Target, peptide-methionine (R)-S-oxide reductase: MPDSDNTNTAKSEQDWKRELSPNQFKVLREHATEYPGTSPLNDEKRQGVYRCAGCGQPLYASDTKYESGSGWPSFWEPIAGAVETSTDHKLAYPRTEVHCANCKGHLGHVFDDGPQPTGKRYCMNGIAMTFVPSGKSG
Starting binder, a nanobody (VHH): QVQLQESGGGLVQPGGSLRLSCAASGSSSLGDFVGWYRQVPGKERELVATIIDDGSTEFADSARGRFTISRGNAKNTVYLQMNNLKPEDTAVYYCWSLEVSRRGRQTWGQGTQVTVSS

Folding the sequences together gives this model.
């Protein structure tokens, strides 16, 4: 039997259940969506970074955040390489699902109704992210 | 502008220690967030540790309690002290810096190999 298992870079679902709150697990691992308007990150205005709540990878910088009116934290561009996409067929028509490129945790969806320069709206579940302020005012 | 150079990697026995250093050069200091990622070839890059401008730190579960991270006084150097090393810590370790005001622009070092083997 090859002894090539490297478990320190990939967590099991049991490991995720132990480390995440139940609501974080439902979103990141089970693809739940939080209700609109409920995330305190909707009102977060400080400079800083939004990181994956599962693995801590930086996902969005505050300077790409904007008020979309959707009720979810919204960004017009992810940090380069931070997210990946897939096609989500759970609704009557396909949506573009967004997940963390590192841990593959589900984050939300991306739409084409966003602002310049990208025209994209990355619509994220707030509970799937943690915010870390940069320590700078402004 | 910012260029990162790691040092301090090498071969060590299980239970041993290494201290990685990362020096920034060019016209500016390290960004708001600095730290270390590691990667085994063919696998995803993994966050190890982060230190922020306000001095706060964060660690991956695999590193917590064994590793420490610090900045030098001039904020152009970051250090990773790795204790009680295990074979699963074997990877290329990359110094990393992020500037929030530039849409999270990331800068990566070239990497330094850490090998933990008897």

The target is an enzyme that reduces oxidized methionine, specifically the R form of methionine sulfoxide. Residues in both chains are numbered sequentially along the sequences shown, so the nanobody numbers don't follow an antibody scheme. All structures and binding effects described here come from computation; none has been measured at the bench.

The site on the target is mixed in character. V49, P58, I79 and V132 offer greasy surface, with G48 and G56 nearby, where there is no side chain to fill space. Charge surrounds this patch: K11, R51 and K136 are basic, D63 and E77 acidic. In the starting model, the nanobody's F33 (CDR1) packs against V49, V132 and S134 of the target, while W96 and L98 (CDR3) rest on P58 and V100 (CDR3) sits on G48. Around them, the binder's D32 and D53 pair with K136, E58 (CDR2) with R51, and D61 with K11. R103 (CDR3) forms a salt bridge with E77, hydrogen-bonds through its backbone to D63 and lies against D63, T64 and W76. Q106 (CDR3) packs on I79.

The variant E58N/S101T changes one residue in CDR2 and one in CDR3, and it is predicted to strengthen binding. E58 of the parent sequence pairs with the target's R51; N58 gives up that charge pair, and its side chain hydrogen-bonds to the backbone of C55 instead. At 101, serine makes only slight contact with D63, whereas threonine packs on Q47. The whole pose also shifts: F33 leaves S134 and gains P58, Y37 hydrogen-bonds to Q57, and L47 packs on Q57. A plausible reading is that these new contacts together outweigh the lost salt bridge, but the two mutations can't be credited separately. Both are carried into the parent sequence.

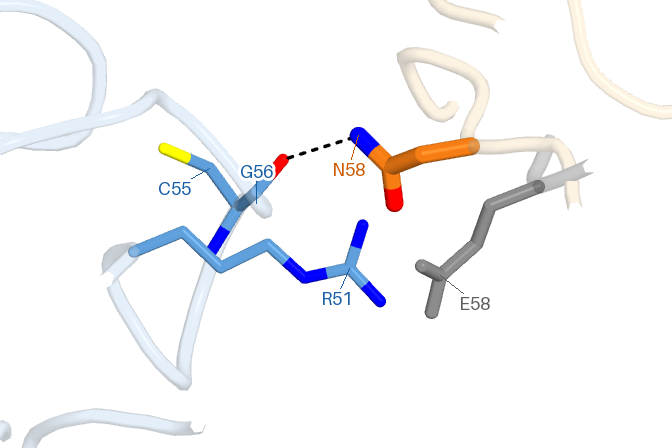
E58N, with the nanobody's old side chain in gray, the new one in orange, and the target's R51, C55 and G56 in blue. The close-ups each come from a single predicted structure, whose polar contacts are dashed; the description keeps to bonds found in a majority of the models.

N58V/R103M again pairs a CDR2 mutation with a CDR3 one. The variant is much less likely to bind, by the model, which no longer settles on a trustworthy arrangement of the two chains. In the parent sequence, the side chain of N58 hydrogen-bonds to the backbone of C55, and R103 joins a salt bridge with E77 to packing on T64 and W76. Valine can't make the first hydrogen bond and methionine has no charge to offer E77, which probably hurts, though the result doesn't show which mutation matters more. The parent sequence keeps N58 and R103.

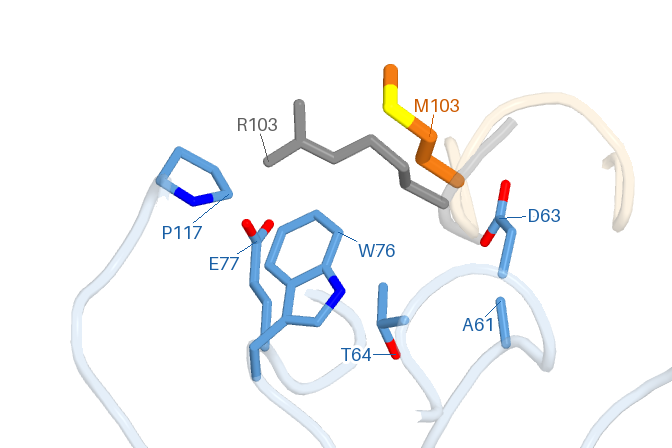
R103M laid onto the earlier design's pose, with the target's A61, D63, T64, W76, E77 and P117.

R102P alters the CDR3 residue just before R103. The modelled interaction gets much weaker, and the predicted pose is lost. R102 has only a light touch on the target's D63, so its contacts alone don't account for so large a drop. Proline restricts the backbone, and one possible explanation is that the loop can no longer take the shape that its neighbors need. The parent sequence retains R102.

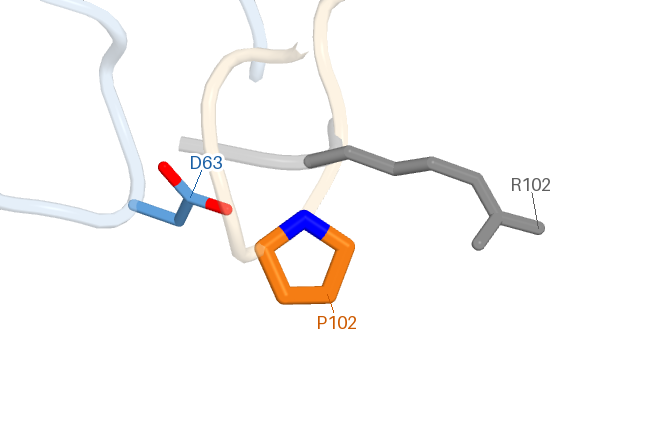
R102P laid onto the earlier design's pose, with the target's D63.

V100A trims a side chain in the middle of CDR3. This variant is a better predicted binder, even though the residue itself touches less. V100 packs on G48, V49 and S134 of the target; A100 keeps only G48. Elsewhere, the backbone of R102 gains a hydrogen bond to D63, and the binder's R64 no longer sits close to the like-charged K11. The smaller side chain may let the loop settle more comfortably against the target. A100 joins N58 and T101 in the parent sequence.

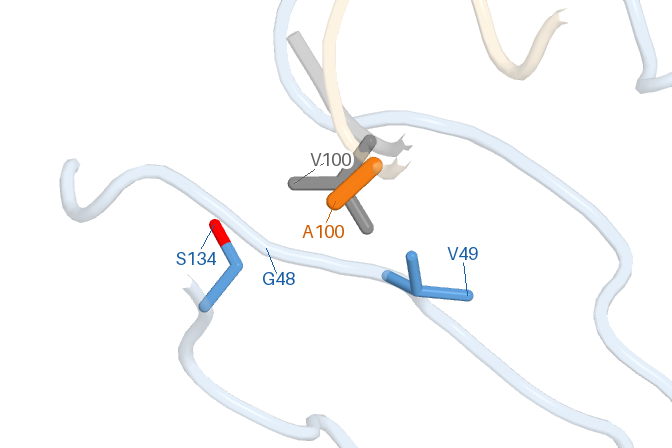
V100A, with the target's G48, V49 and S134.

A100L/Q106R enlarges one CDR3 side chain and puts a positive charge on another. The pair is computed to be strongly unfavorable, with no dependable placement on the target. A100 packs on G48, while Q106 packs on I79 and hydrogen-bonds through its side chain to the backbone of A80. Leucine needs more room than alanine, and arginine brings a longer, charged side chain to a spot beside greasy I79; either could be the problem, and the pair doesn't separate them. A100 and Q106 stay in the parent sequence.

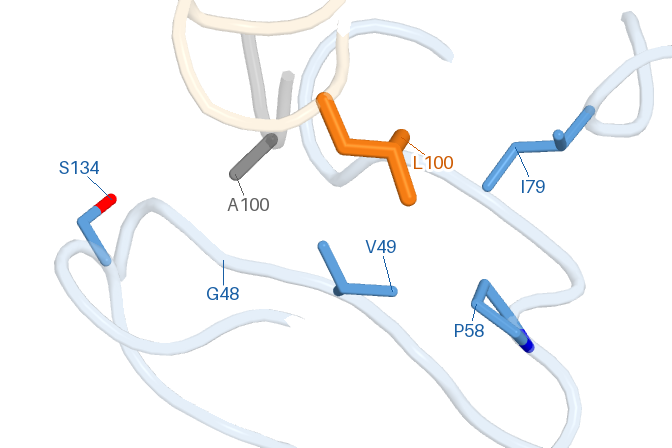
A100L, with the target's G48, V49, P58, I79 and S134.

T50Y places a large aromatic residue in CDR2. It is computed to be favorable. T50 has no lasting contact with the target, whereas the side chain of Y50 hydrogen-bonds to R51 and to the backbone of G56, and also packs on G56. I52 gains packing on V132, while A100 loosens its hold on G48. Tyrosine probably helps because it combines a broad ring with a polar hydroxyl, suiting a place where the target offers both surface and hydrogen-bonding partners. The parent sequence now carries N58, T101, A100 and Y50.

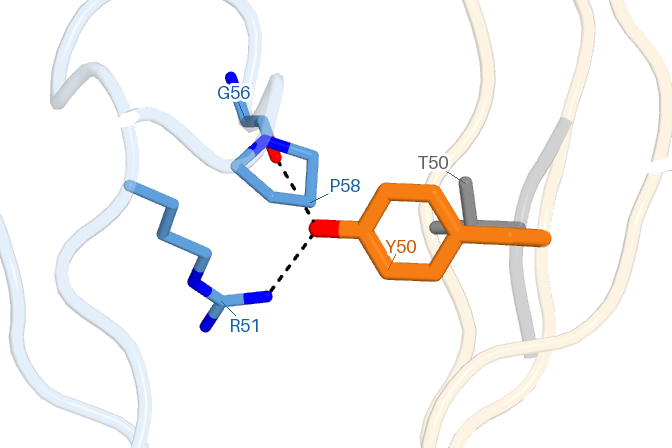
T50Y, with the target's R51, G56 and P58.

A100W/T101H introduces two larger, ring-bearing side chains next to each other in CDR3. The variant is a far poorer predicted binder, and the model finds no arrangement it can trust. A100 lies lightly against G48, V49, A61 and S134, and T101 packs on Q47. Tryptophan is so much bulkier than alanine that crowding is a reasonable suspicion, but the histidine changes at the same time and may share the blame. Neither mutation is kept.

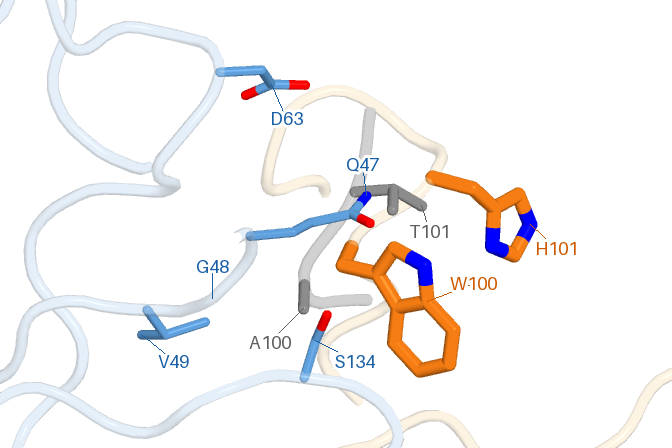
A100W and T101H laid onto the earlier design's pose, with the target's Q47, G48, V49, D63 and S134.

Y50L/R103P touches CDR2 and CDR3 together. It is predicted to weaken binding severely, again without a convincing pose. Y50 supplies hydrogen bonds to R51 and to the backbone of G56, neither of which leucine's side chain can make. R103 supplies the salt bridge with E77, and proline has no charge to replace it. Both losses are likely to count, in proportions this variant can't reveal. The parent sequence holds on to Y50 and R103.

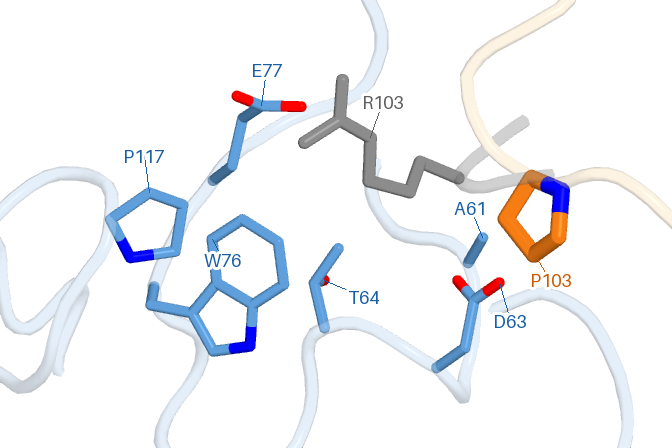
R103P laid onto the earlier design's pose, with the target's A61, D63, T64, W76, E77 and P117.

F33V/T101S shrinks a side chain in CDR1 and another in CDR3. By the model, the variant is much less likely to bind, and its position on the target becomes uncertain. F33 packs on V49, P58 and V132, while T101 packs on Q47. Valine is greasy too, but it is smaller and lacks the aromatic ring, so it probably covers less of that patch. Serine is also smaller than threonine, and its share of the loss remains open. F33 and T101 remain.

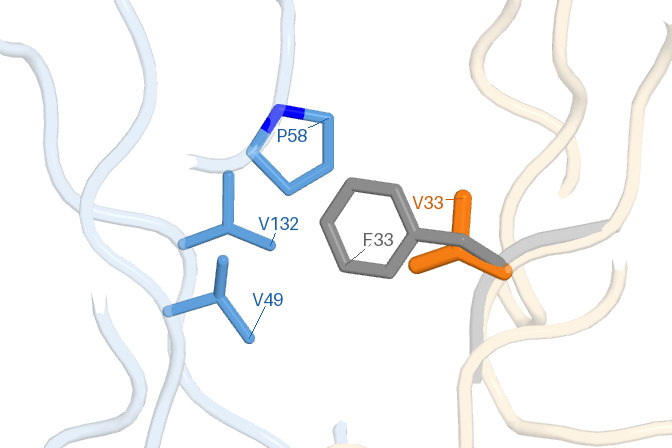
F33V laid onto the earlier design's pose, with the target's V49, P58 and V132.

Q106L replaces a polar CDR3 side chain with a greasy one of similar size. The modelled interaction gets weaker, by a clear but not drastic margin. L106 still packs on I79, as Q106 does, but the hydrogen bond to the backbone of A80 is gone. Some contacts farther off fade as well: D61 with K11, W96 with P58, and L98 with V49. The missing hydrogen bond is the simplest explanation, since the packing on I79 survives. The parent sequence keeps Q106.

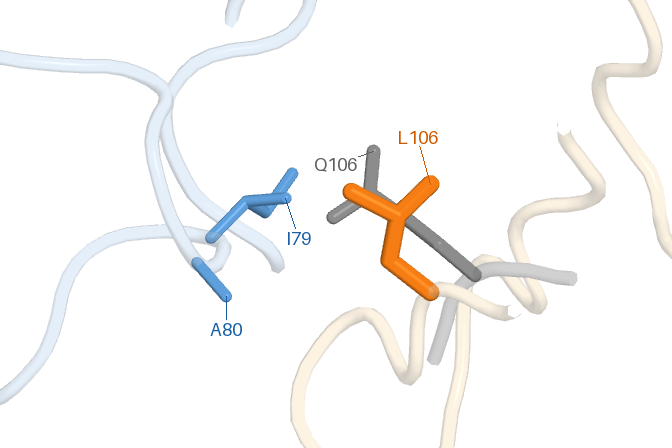
Q106L, with the target's I79 and A80.

Y50T/I52L works entirely within CDR2, and it is computed to be strongly unfavorable. T50 has no lasting contact with the target, so the tyrosine's hydrogen bonds to R51 and G56 disappear along with its packing on G56. L52 still packs on V132, just as I52 does, and A100 regains G48. The visible loss is therefore at position 50, although a contribution from the altered shape at 52 can't be ruled out. Y50 and I52 stay.

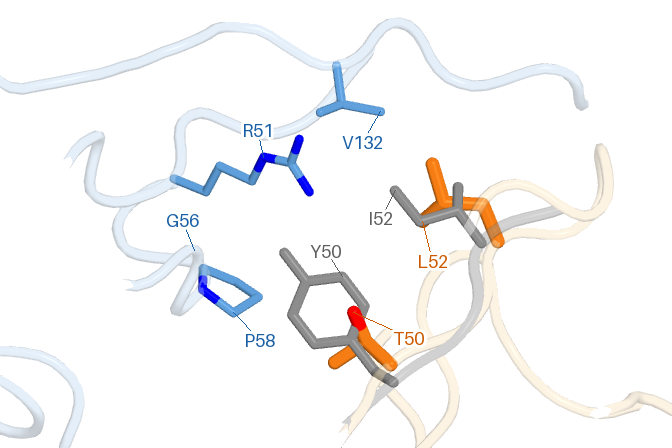
Y50T and I52L, with the target's R51, G56, P58 and V132.

F33A cuts the CDR1 aromatic down to a single methyl group. On its own, this mutation is predicted to weaken binding greatly, and the model can't place the nanobody with confidence. F33 packs on V49, P58 and V132 of the target, and alanine is too small to cover all three. Losing that greasy contact is the likely cause. The parent sequence still has F33.

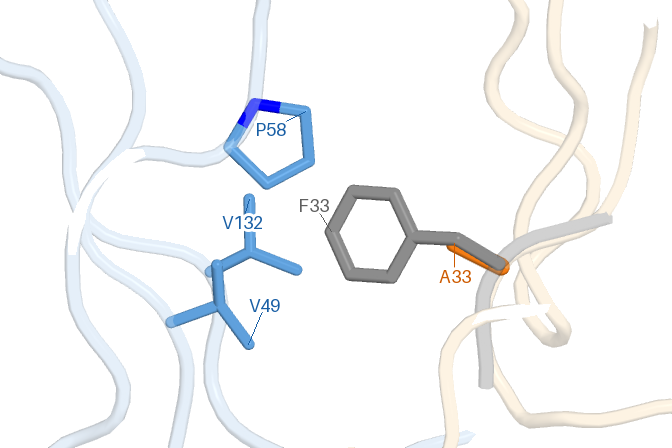
F33A laid onto the earlier design's pose, with the target's V49, P58 and V132.

D54V exchanges an acidic CDR2 residue for a greasy one. The result is a far poorer predicted binder, with no reliable pose. D54 has no lasting contact with the target in the parent sequence, so the contacts don't explain why its replacement costs so much. D54 is retained.

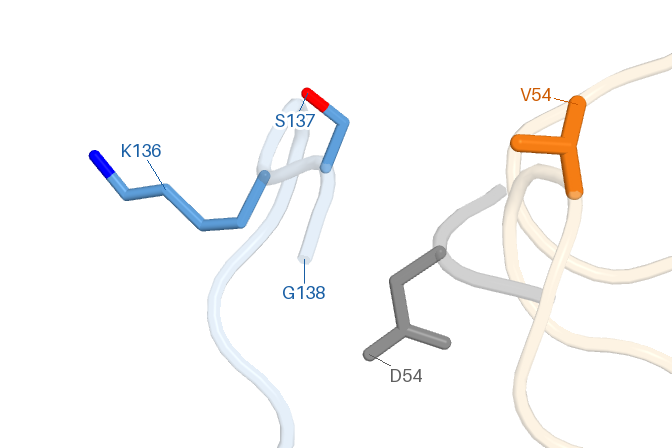
D54V laid onto the earlier design's pose, with the target's K136, S137 and G138.

T101N is a modest polar swap in CDR3, and the predicted binding is essentially unchanged. T101 packs on Q47, while N101 moves away from it and only grazes D63. R103 gains packing on D63, but L98 loses V49 and the backbone of R102 loses its hydrogen bond to D63. These gains and losses may roughly cancel. With no advantage to carry forward, the parent sequence keeps T101.

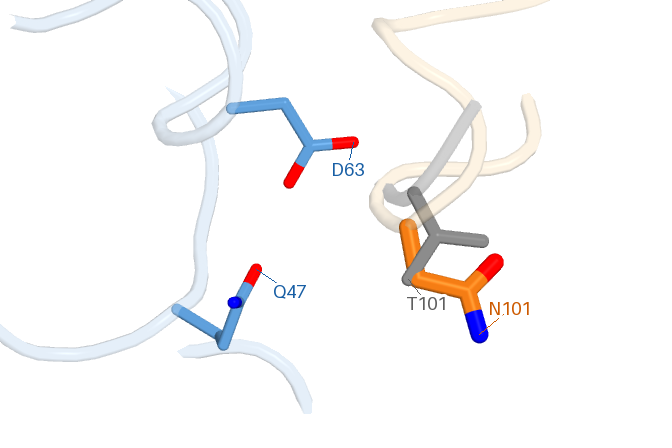
T101N, with the target's Q47 and D63.

R103H swaps one basic CDR3 residue for a shorter one with a ring, and the model sees practically no difference in binding. H103 loses the salt bridge with E77. It keeps the backbone hydrogen bond to D63 and the packing on T64 and W76, and adds packing on D63. The retained contacts probably make up for the missing charge pair. R103 stays in the parent sequence.

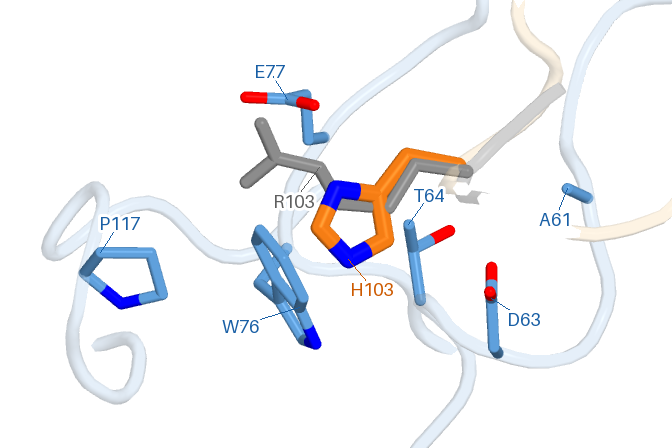
R103H, with the target's A61, D63, T64, W76, E77 and P117.

The best design overall is the parent sequence as it stands, with E58N, S101T, V100A and T50Y, and it is a far better predicted binder than the starting nanobody: QVQLQESGGGLVQPGGSLRLSCAASGSSSLGDFVGWYRQVPGKERELVAYIIDDGSTNFADSARGRFTISRGNAKNTVYLQMNNLKPEDTAVYYCWSLEATRRGRQTWGQGTQVTVSS

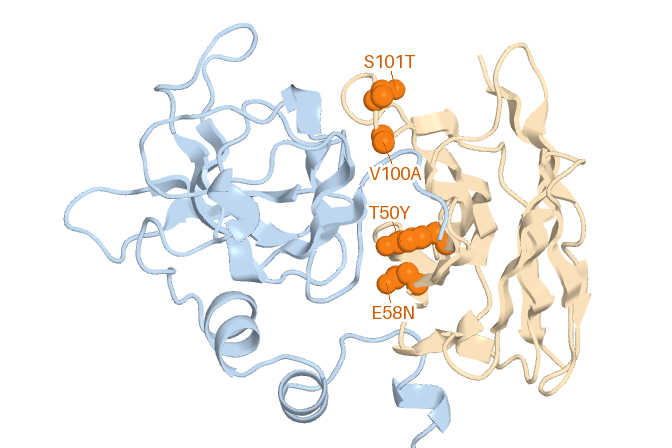
The whole final complex, with the target in pale blue, the nanobody in pale orange, and the side chains that differ from the start as orange spheres.

What the predictions favor at this site is a greasy center held in place by well-matched polar contacts. The binder's position 33 needs a large aromatic side chain over V49, P58 and V132: alanine fails there alone, and valine fails alongside a second mutation. W96 and L98 extend this greasy contact over P58, with L98 also reaching V49 and I79, though neither was varied.

Position 50 favors tyrosine, which can both pack on G56 and hydrogen-bond to R51 and the backbone of G56. Threonine is the weaker choice, and leucine appears only in a failed pair. At 58, asparagine suits the backbone of C55, and valine is doubtful. At 106, glutamine is preferred because it adds a hydrogen bond to the backbone of A80 to its packing on I79; leucine keeps only the packing, and arginine fails in company with another mutation.

Position 100 wants a small side chain. Alanine improves on valine, and the larger leucine and tryptophan both occur in failing pairs. Position 103 accepts arginine or histidine, which suggests that packing on T64 and W76 matters more than the salt bridge with E77; methionine and proline look poor, but neither was tested alone. Position 101 tolerates threonine or asparagine about equally. Proline is best avoided at 102, and D54 is best left alone, even though its contacts don't say why.